# Antibody replacements against an algal ubiquitin-like protein

The target is a ubiquitin-like domain-containing protein from Scenedesmaceae.

Target sequence (residues cited without a prefix): MDLGQLEATKAAWGDERAKEIAQEEGQDCSIVLQLPDGTQHPHTFKMGATVAYVKLQVEQAYSIPMGKQKLTTSQGKTLIDPLSLADCPGITPDAACLVLVSEIGE

Starting antibody Fv (heavy chain H:, light chain L:, each numbered sequentially): VH: QVQLQQSGTELKKPGASVKISCKATGYTFTYRAIEWIKQRPGHGLEWIGEIFPFAGLANYNENFKGKATFTANTSSNTVYMQLSSLTSEDSAVYYCARLSSYATIQYWGQGTLVTVSA VL: DIVMTQSQKFMSTSVGDRVSVTCKASQNIDYDLAWYQEKPGQSPKTLIYSVSKPPSGVPDRFTGSASGTDFTLTITNVQSEDLAEYFCQQYSESRFTFGGGTKLEIK

Predicted structure:
Amino acid sequence: MDLGQLEATKAAWGDERAKEIAQEEGQDCSIVLQLPDGTQHPHTFKMGATVAYVKLQVEQAYSIPMGKQKLTTSQGKTLIDPLSLADCPGITPDAACLVLVSEIGE
Amino acid sequence: QVQLQQSGTELKKPGASVKISCKATGYTFTYRAIEWIKQRPGHGLEWIGEIFPFAGLANYNENFKGKATFTANTSSNTVYMQLSSLTSEDSAVYYCARLSSYATIQYWGQGTLVTVSA
Amino acid sequence: DIVMTQSQKFMSTSVGDRVSVTCKASQNIDYDLAWYQEKPGQSPKTLIYSVSKPPSGVPDRFTGSASGTDFTLTITNVQSEDLAEYFCQQYSESRFTFGGGTKLEIK
């Protein structure tokens, strides 16, 4: 195996980090939060924001404790805390996306 | 380039506590969780929990509640894990780590060896 | 908790061989399964995500597959640098869990 092949392998593995940095800063994303009472509230987040960050904003704005929140897409996919919005299926910067907020365990 | 730099090796006696630091560079610190992972020979990898530095919010594995505590200092881009009431079972390598956009654990610190012995 | 089981803790093989590392989940985890490689003295690295997808730069000889809750990492044309421990991990829920690991030894 020559040095060129080895160096190409190492360089290729390093490139994933550059892509992830670009995704963390992301475009603006319009999210319509539907609260448990059925009311809808438009918000703007970065595509790189985590689901945990969104839950914190919901707590601050609407007084629903983060630990009681369950966020789901209109397709029924439950969103877990460490995912960024860019990694959530059905969430894109191209159009407003509906996210349902429900309370866990009453 | 994302980098996680951990504090150095710790030698402790039973009953003591230890605080491990993890300094993050190369990304926006406040928008990404830091994961903590324990590795003991013969026991594999065990997820301890995660901290979200934007508010110091933490999720803990039930097995580590009361043992591990996470804090963050956003002005220094550093998270901390404190382990209390150390026993020989706490002797391990501890990693801080961060998820990739694929939701897998891609960025690992170099590890911190904690040895607990009388 | 979702239990991830790697029933073989050790495997031995030779350069050029084909080996399969297996992992079983205690419940349906959809496609939320990753494989990690940990070489001696190095931190773990992702080999496979979403059951079968390699990150950029992972050699083609590493492939992943699934049948129900049984997951397989296949290594073809094994190289001496593949000496490592291999772990599966589920990320279907926030409480991440790992398989116990499989150490691959190269004769």

All structures and binding effects here are computed predictions, not measurements.

## H:R98K

In the starting design, our first reference, H:R98 in CDR-H3 forms a salt bridge with the target's E20. Against that reference, H:R98K is a predicted tie. The antibody settles differently and lysine pairs with E24 instead, apparently trading one acidic partner for an equivalent one. Arginine stays.

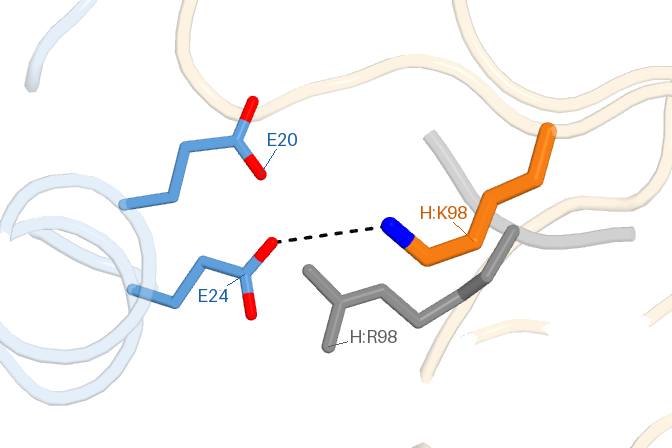
H:R98K near E20 and E24, with the old side chain gray, the new one orange and target residues blue. Here and below, any dashes link polar atoms that lie close in one sampled model; the text counts only contacts that most of the models share.

## H:F52M

The ring of H:F52 in CDR-H2 rests against A52, D81 and P82. If the binder takes on H:F52M, its engagement with the target will likely be severely impaired. The complex can no longer be placed reliably, so methionine's contacts are unknown. A flexible chain may be a poor substitute for a flat, rigid ring here, and phenylalanine stays.

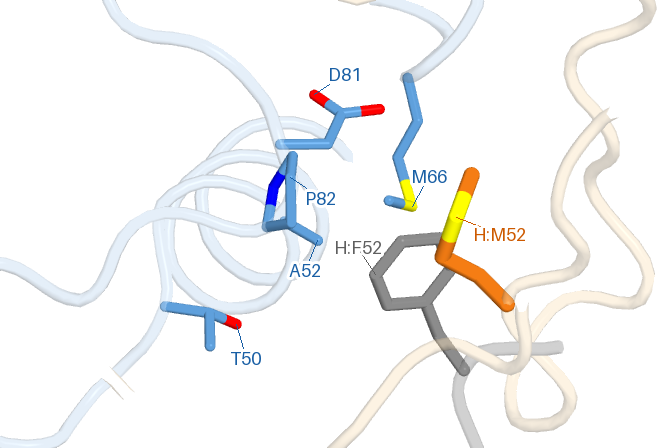
H:F52M with the target's A52, D81 and P82.

## H:G26N

H:G26 in CDR-H1 has no consistent contact with the target. The H:G26N variant is predicted to bind much tighter than the reference, and takes its place.

Asparagine makes no lasting contact either, but the antibody repositions. H:Y31 now meets G48 and A49 and gains a backbone hydrogen bond with T50, while H:L57 loses its packing against M66. The benefit looks indirect: replacing a flexible glycine may favor a loop shape that fits better.

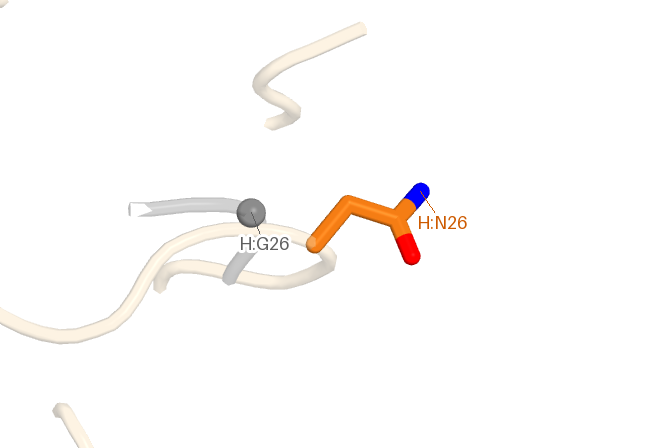
H:G26N, with the old binder overlaid on the new pose and no target residue close enough to draw.

## L:S94E

L:S94 in CDR-L3 only grazes I80. Under L:S94E, predicted affinity hardly moves. Glutamate reaches across I80, D81 and P82, but brings its negative charge close to that of D81, which may cancel the extra packing. The reference is unchanged.

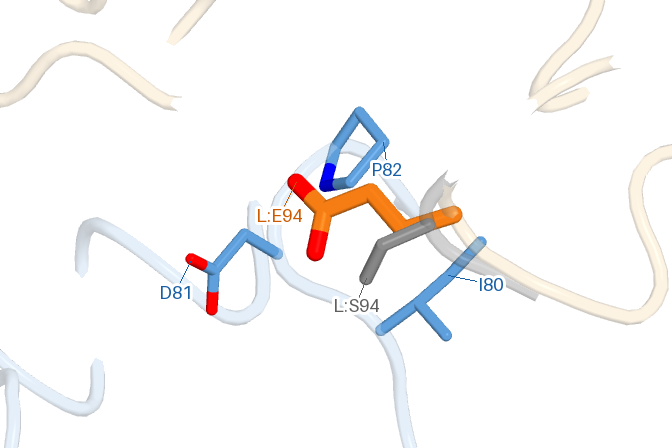
L:S94E beside the target's I80, D81 and P82.

## H:S101R

H:S101 in CDR-H3 lies against E24 and makes a backbone hydrogen bond with S84. H:S101R appears to improve predicted binding, and joins H:G26N in the reference.

Arginine keeps both interactions and adds a hydrogen bond to the backbone of Q23. Meanwhile, H:R32 exchanges a hydrogen bond to E24's backbone for a salt bridge with that residue. A long, positive side chain plausibly suits this acidic helix end.

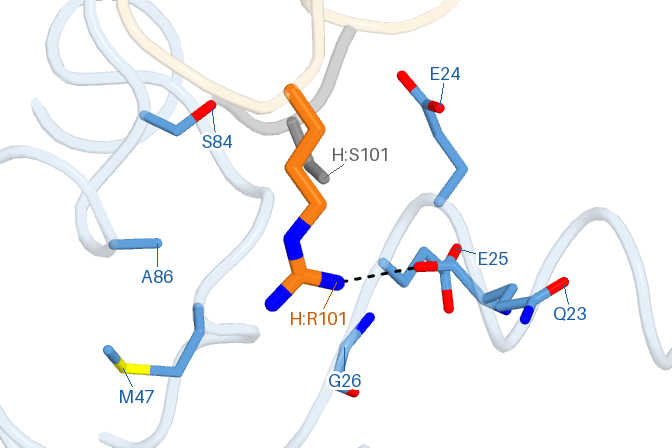
H:S101R with target residues including Q23, E24 and S84.

## H:A33P

H:A33 in CDR-H1 does not consistently reach the target. Between H:A33P and the reference, the predicted advantage goes to the reference by a wide margin.

Proline merely brushes P82. Contacts with M66 and D87 pass to other antibody residues, and H:F54 loses A52. Proline restricts the backbone and removes its amide hydrogen, so it may distort the support for the binding loops. Alanine stays.

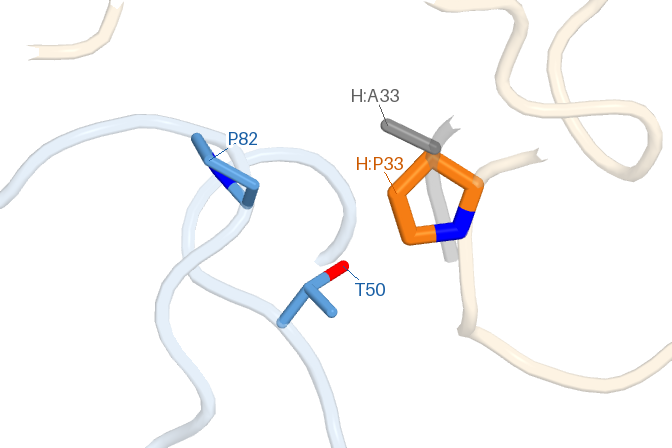
H:A33P near the target's T50 and P82.

## L:S94E with H:S101R present

In the updated reference, L:S94 still sits at the fringe of I80. If this binder takes on L:S94E, its engagement will likely be preserved. Glutamate again lies along I80, D81 and P82, with the same potential repulsion from D81. Serine is retained.

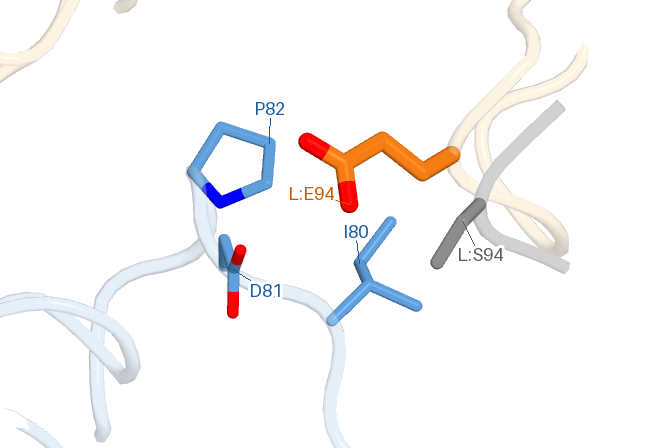
L:S94E with I80, D81 and P82 of the target.

## H:L99M

H:L99 in CDR-H3 leans on P82. The H:L99M variant and the reference are expected to bind about equally. Methionine covers the same proline, so exchanging these similarly sized hydrophobic residues seems to change little. The replacement is not kept.

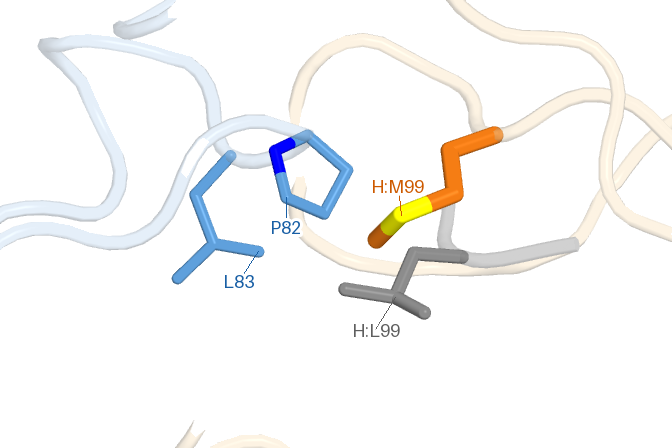
H:L99M beside the target's P82 and L83.

## H:Y31N

H:Y31 in CDR-H1 contacts G48, A49 and Y53, and its backbone hydrogen-bonds to T50. Under H:Y31N, modelled affinity stays roughly level. Asparagine gives up G48 and A49 but retains Y53 and the backbone bond, and adds hydrogen bonding to T50. Polar contacts may compensate for the lost ring. Tyrosine remains.

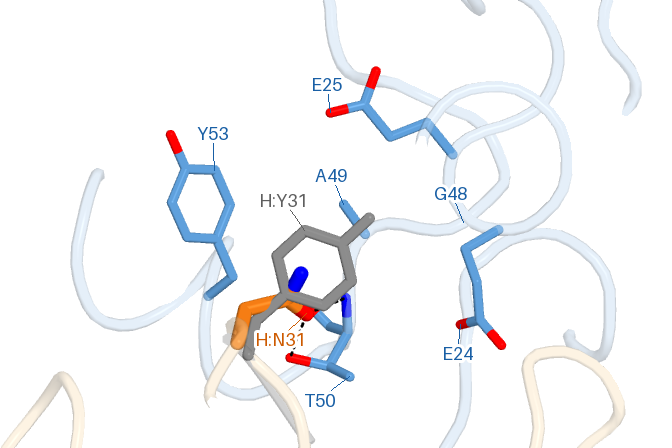
H:Y31N with target residues including G48, A49, T50 and Y53.

## H:R32H

H:R32 in CDR-H1 forms a salt bridge with E24 and hydrogen-bonds to S84 and the backbone of G48. H:R32H appears to impair binding in the prediction. Histidine only skims E24, G48 and T50. Shorter and mostly uncharged, it probably cannot span arginine's network, and it is dropped.

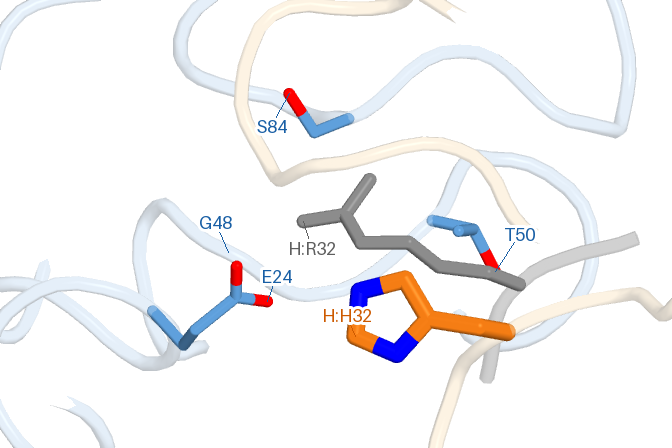
H:R32H among the target's E24, G48, T50 and S84.

## H:L57K

H:L57 in CDR-H2 has only glancing contact with A52, M66 and D81. Set against the reference, H:L57K comes out even in predicted binding. Lysine lies against M66 but forms no salt bridge with D81, suggesting a tolerant position at the rim. Leucine stays.

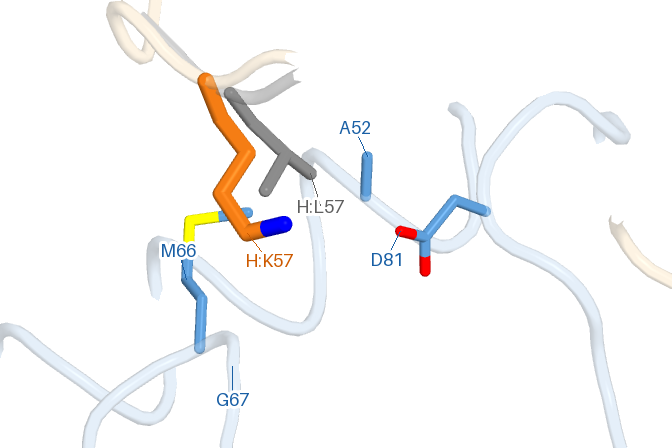
H:L57K near the target's A52, M66 and D81.

## L:S92A

L:S92 in CDR-L3 hydrogen-bonds to K77. With L:S92A, engagement will likely be maintained. Alanine loses that bond and makes only faint contact with I80. The bond may be worth little because water can also satisfy a surface lysine. The reference keeps serine.

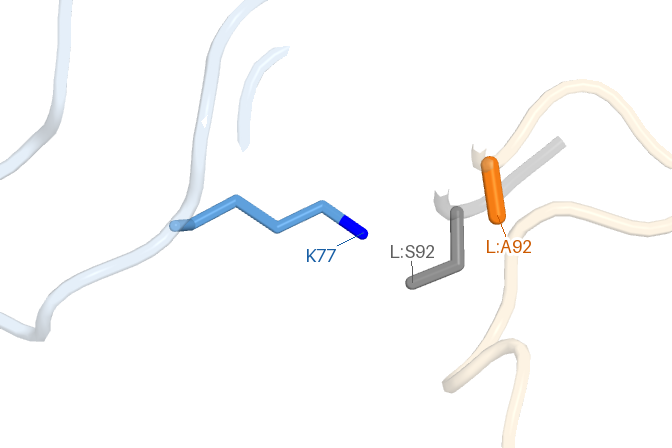
L:S92A beside the target's K77.

## H:Y31H

The reference still has H:Y31 against G48, A49 and Y53, with its backbone bonded to T50. The H:Y31H variant is predicted to bind about as well, and is not adopted.

Histidine hydrogen-bonds to E25 and T50, and H:R32 gains a salt bridge with E25, yet these additions bring no clear benefit. Tyrosine, asparagine and histidine all keep the T50 backbone bond and the Y53 contact, which may be what matters.

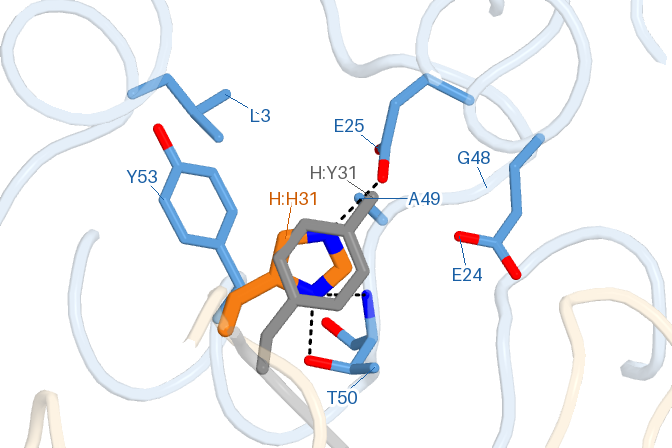
H:Y31H with target residues including E25, A49, T50 and Y53.

## H:E50V

H:E50 in CDR-H2 touches P82 and sits close to the similarly charged D81. Under H:E50V, computed affinity moves downward.

Valine removes the charge conflict but scarcely reaches P82, and the antibody reorients. Although H:Y31 and H:R32 gain contacts, H:N59 loses its hydrogen bond to D81, H:L99 leaves P82, and H:R101 releases Q23. Glutamate may help hold the surrounding loops in position, and it stays.

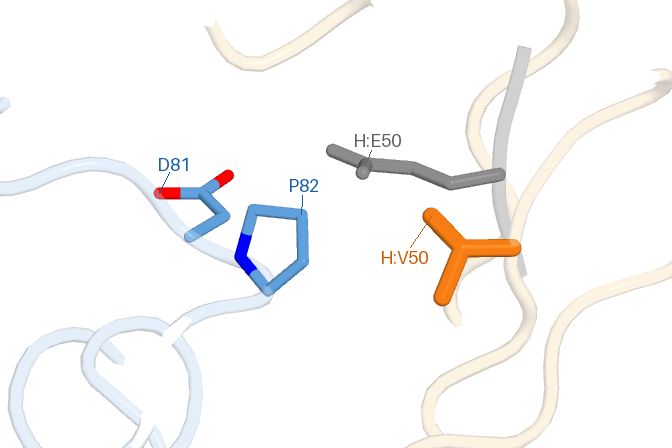
H:E50V next to the target's D81 and P82.

## H:R32P

H:R32 still links E24, G48 and S84. H:R32P is predicted to weaken binding and is set aside. Proline offers only a light touch on T50, while H:A55 loses M66 and H:A103 loses D87. Since histidine also falls short, the likely common cause is losing arginine's reach, charge and hydrogen bond donors.

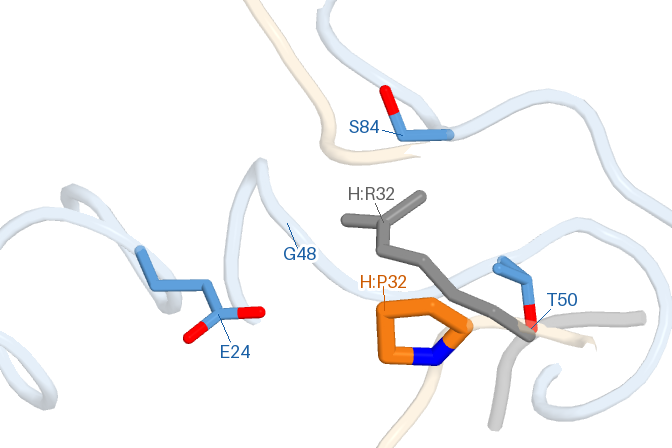
H:R32P with the target's E24, G48, T50 and S84.

## H:L99S

H:L99 continues to rest on P82. Between H:L99S and the reference, the predicted advantage goes to the variant, which becomes the new reference.

Serine has little contact with P82, and H:A103 lets go of D87. However, H:S100 gains a backbone hydrogen bond with S84, H:R32 bonds to E24's backbone, and H:Y31 reaches E25. A small side chain may let CDR-H3 settle in a way that neither leucine nor methionine allows.

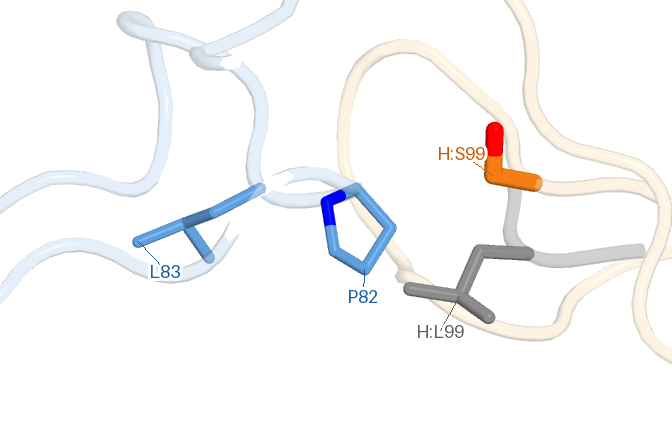
H:L99S beside the target's P82 and L83.

## What this target wants from a binder

The best design carries H:G26N/H:L99S/H:S101R. It has a confidently modelled interface and is predicted to bind far better than the start.

Final sequence: VH: QVQLQQSGTELKKPGASVKISCKATNYTFTYRAIEWIKQRPGHGLEWIGEIFPFAGLANYNENFKGKATFTANTSSNTVYMQLSSLTSEDSAVYYCARSSRYATIQYWGQGTLVTVSA VL: DIVMTQSQKFMSTSVGDRVSVTCKASQNIDYDLAWYQEKPGQSPKTLIYSVSKPPSGVPDRFTGSASGTDFTLTITNVQSEDLAEYFCQQYSESRFTFGGGTKLEIK

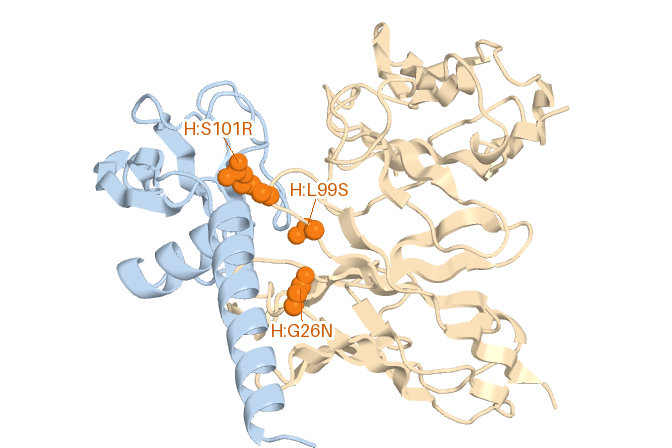
The final complex, with the target pale blue, the binder pale orange and the replaced side chains as orange spheres.

The predictions favor long, positive side chains around the target's E24. Arginine at H:32 and H:101 also supplies hydrogen bonds to nearby backbone, while H:98 accepts arginine or lysine. On the neighboring surface, they favor phenylalanine at H:52 against A52, D81 and P82. Beside it, H:F54 covers Y53 and L56, and H:N59 hydrogen-bonds to D81, though neither was varied.

In the final model, the light chain pairs L:D30 and L:D32 with K77, and sets L:Y91 and L:F96 against L83, I80 and P82. These positions are also untested.

Loop fit seems to matter alongside direct contact: the predictions prefer asparagine at H:26, a small serine at H:99, and glutamate over valine at H:50. They tolerate the replacements tried at H:31, H:57, L:92 and L:94, where extra contacts bring no clear gain. They disfavor proline at H:32 or H:33, histidine at H:32, and methionine in place of the H:52 ring.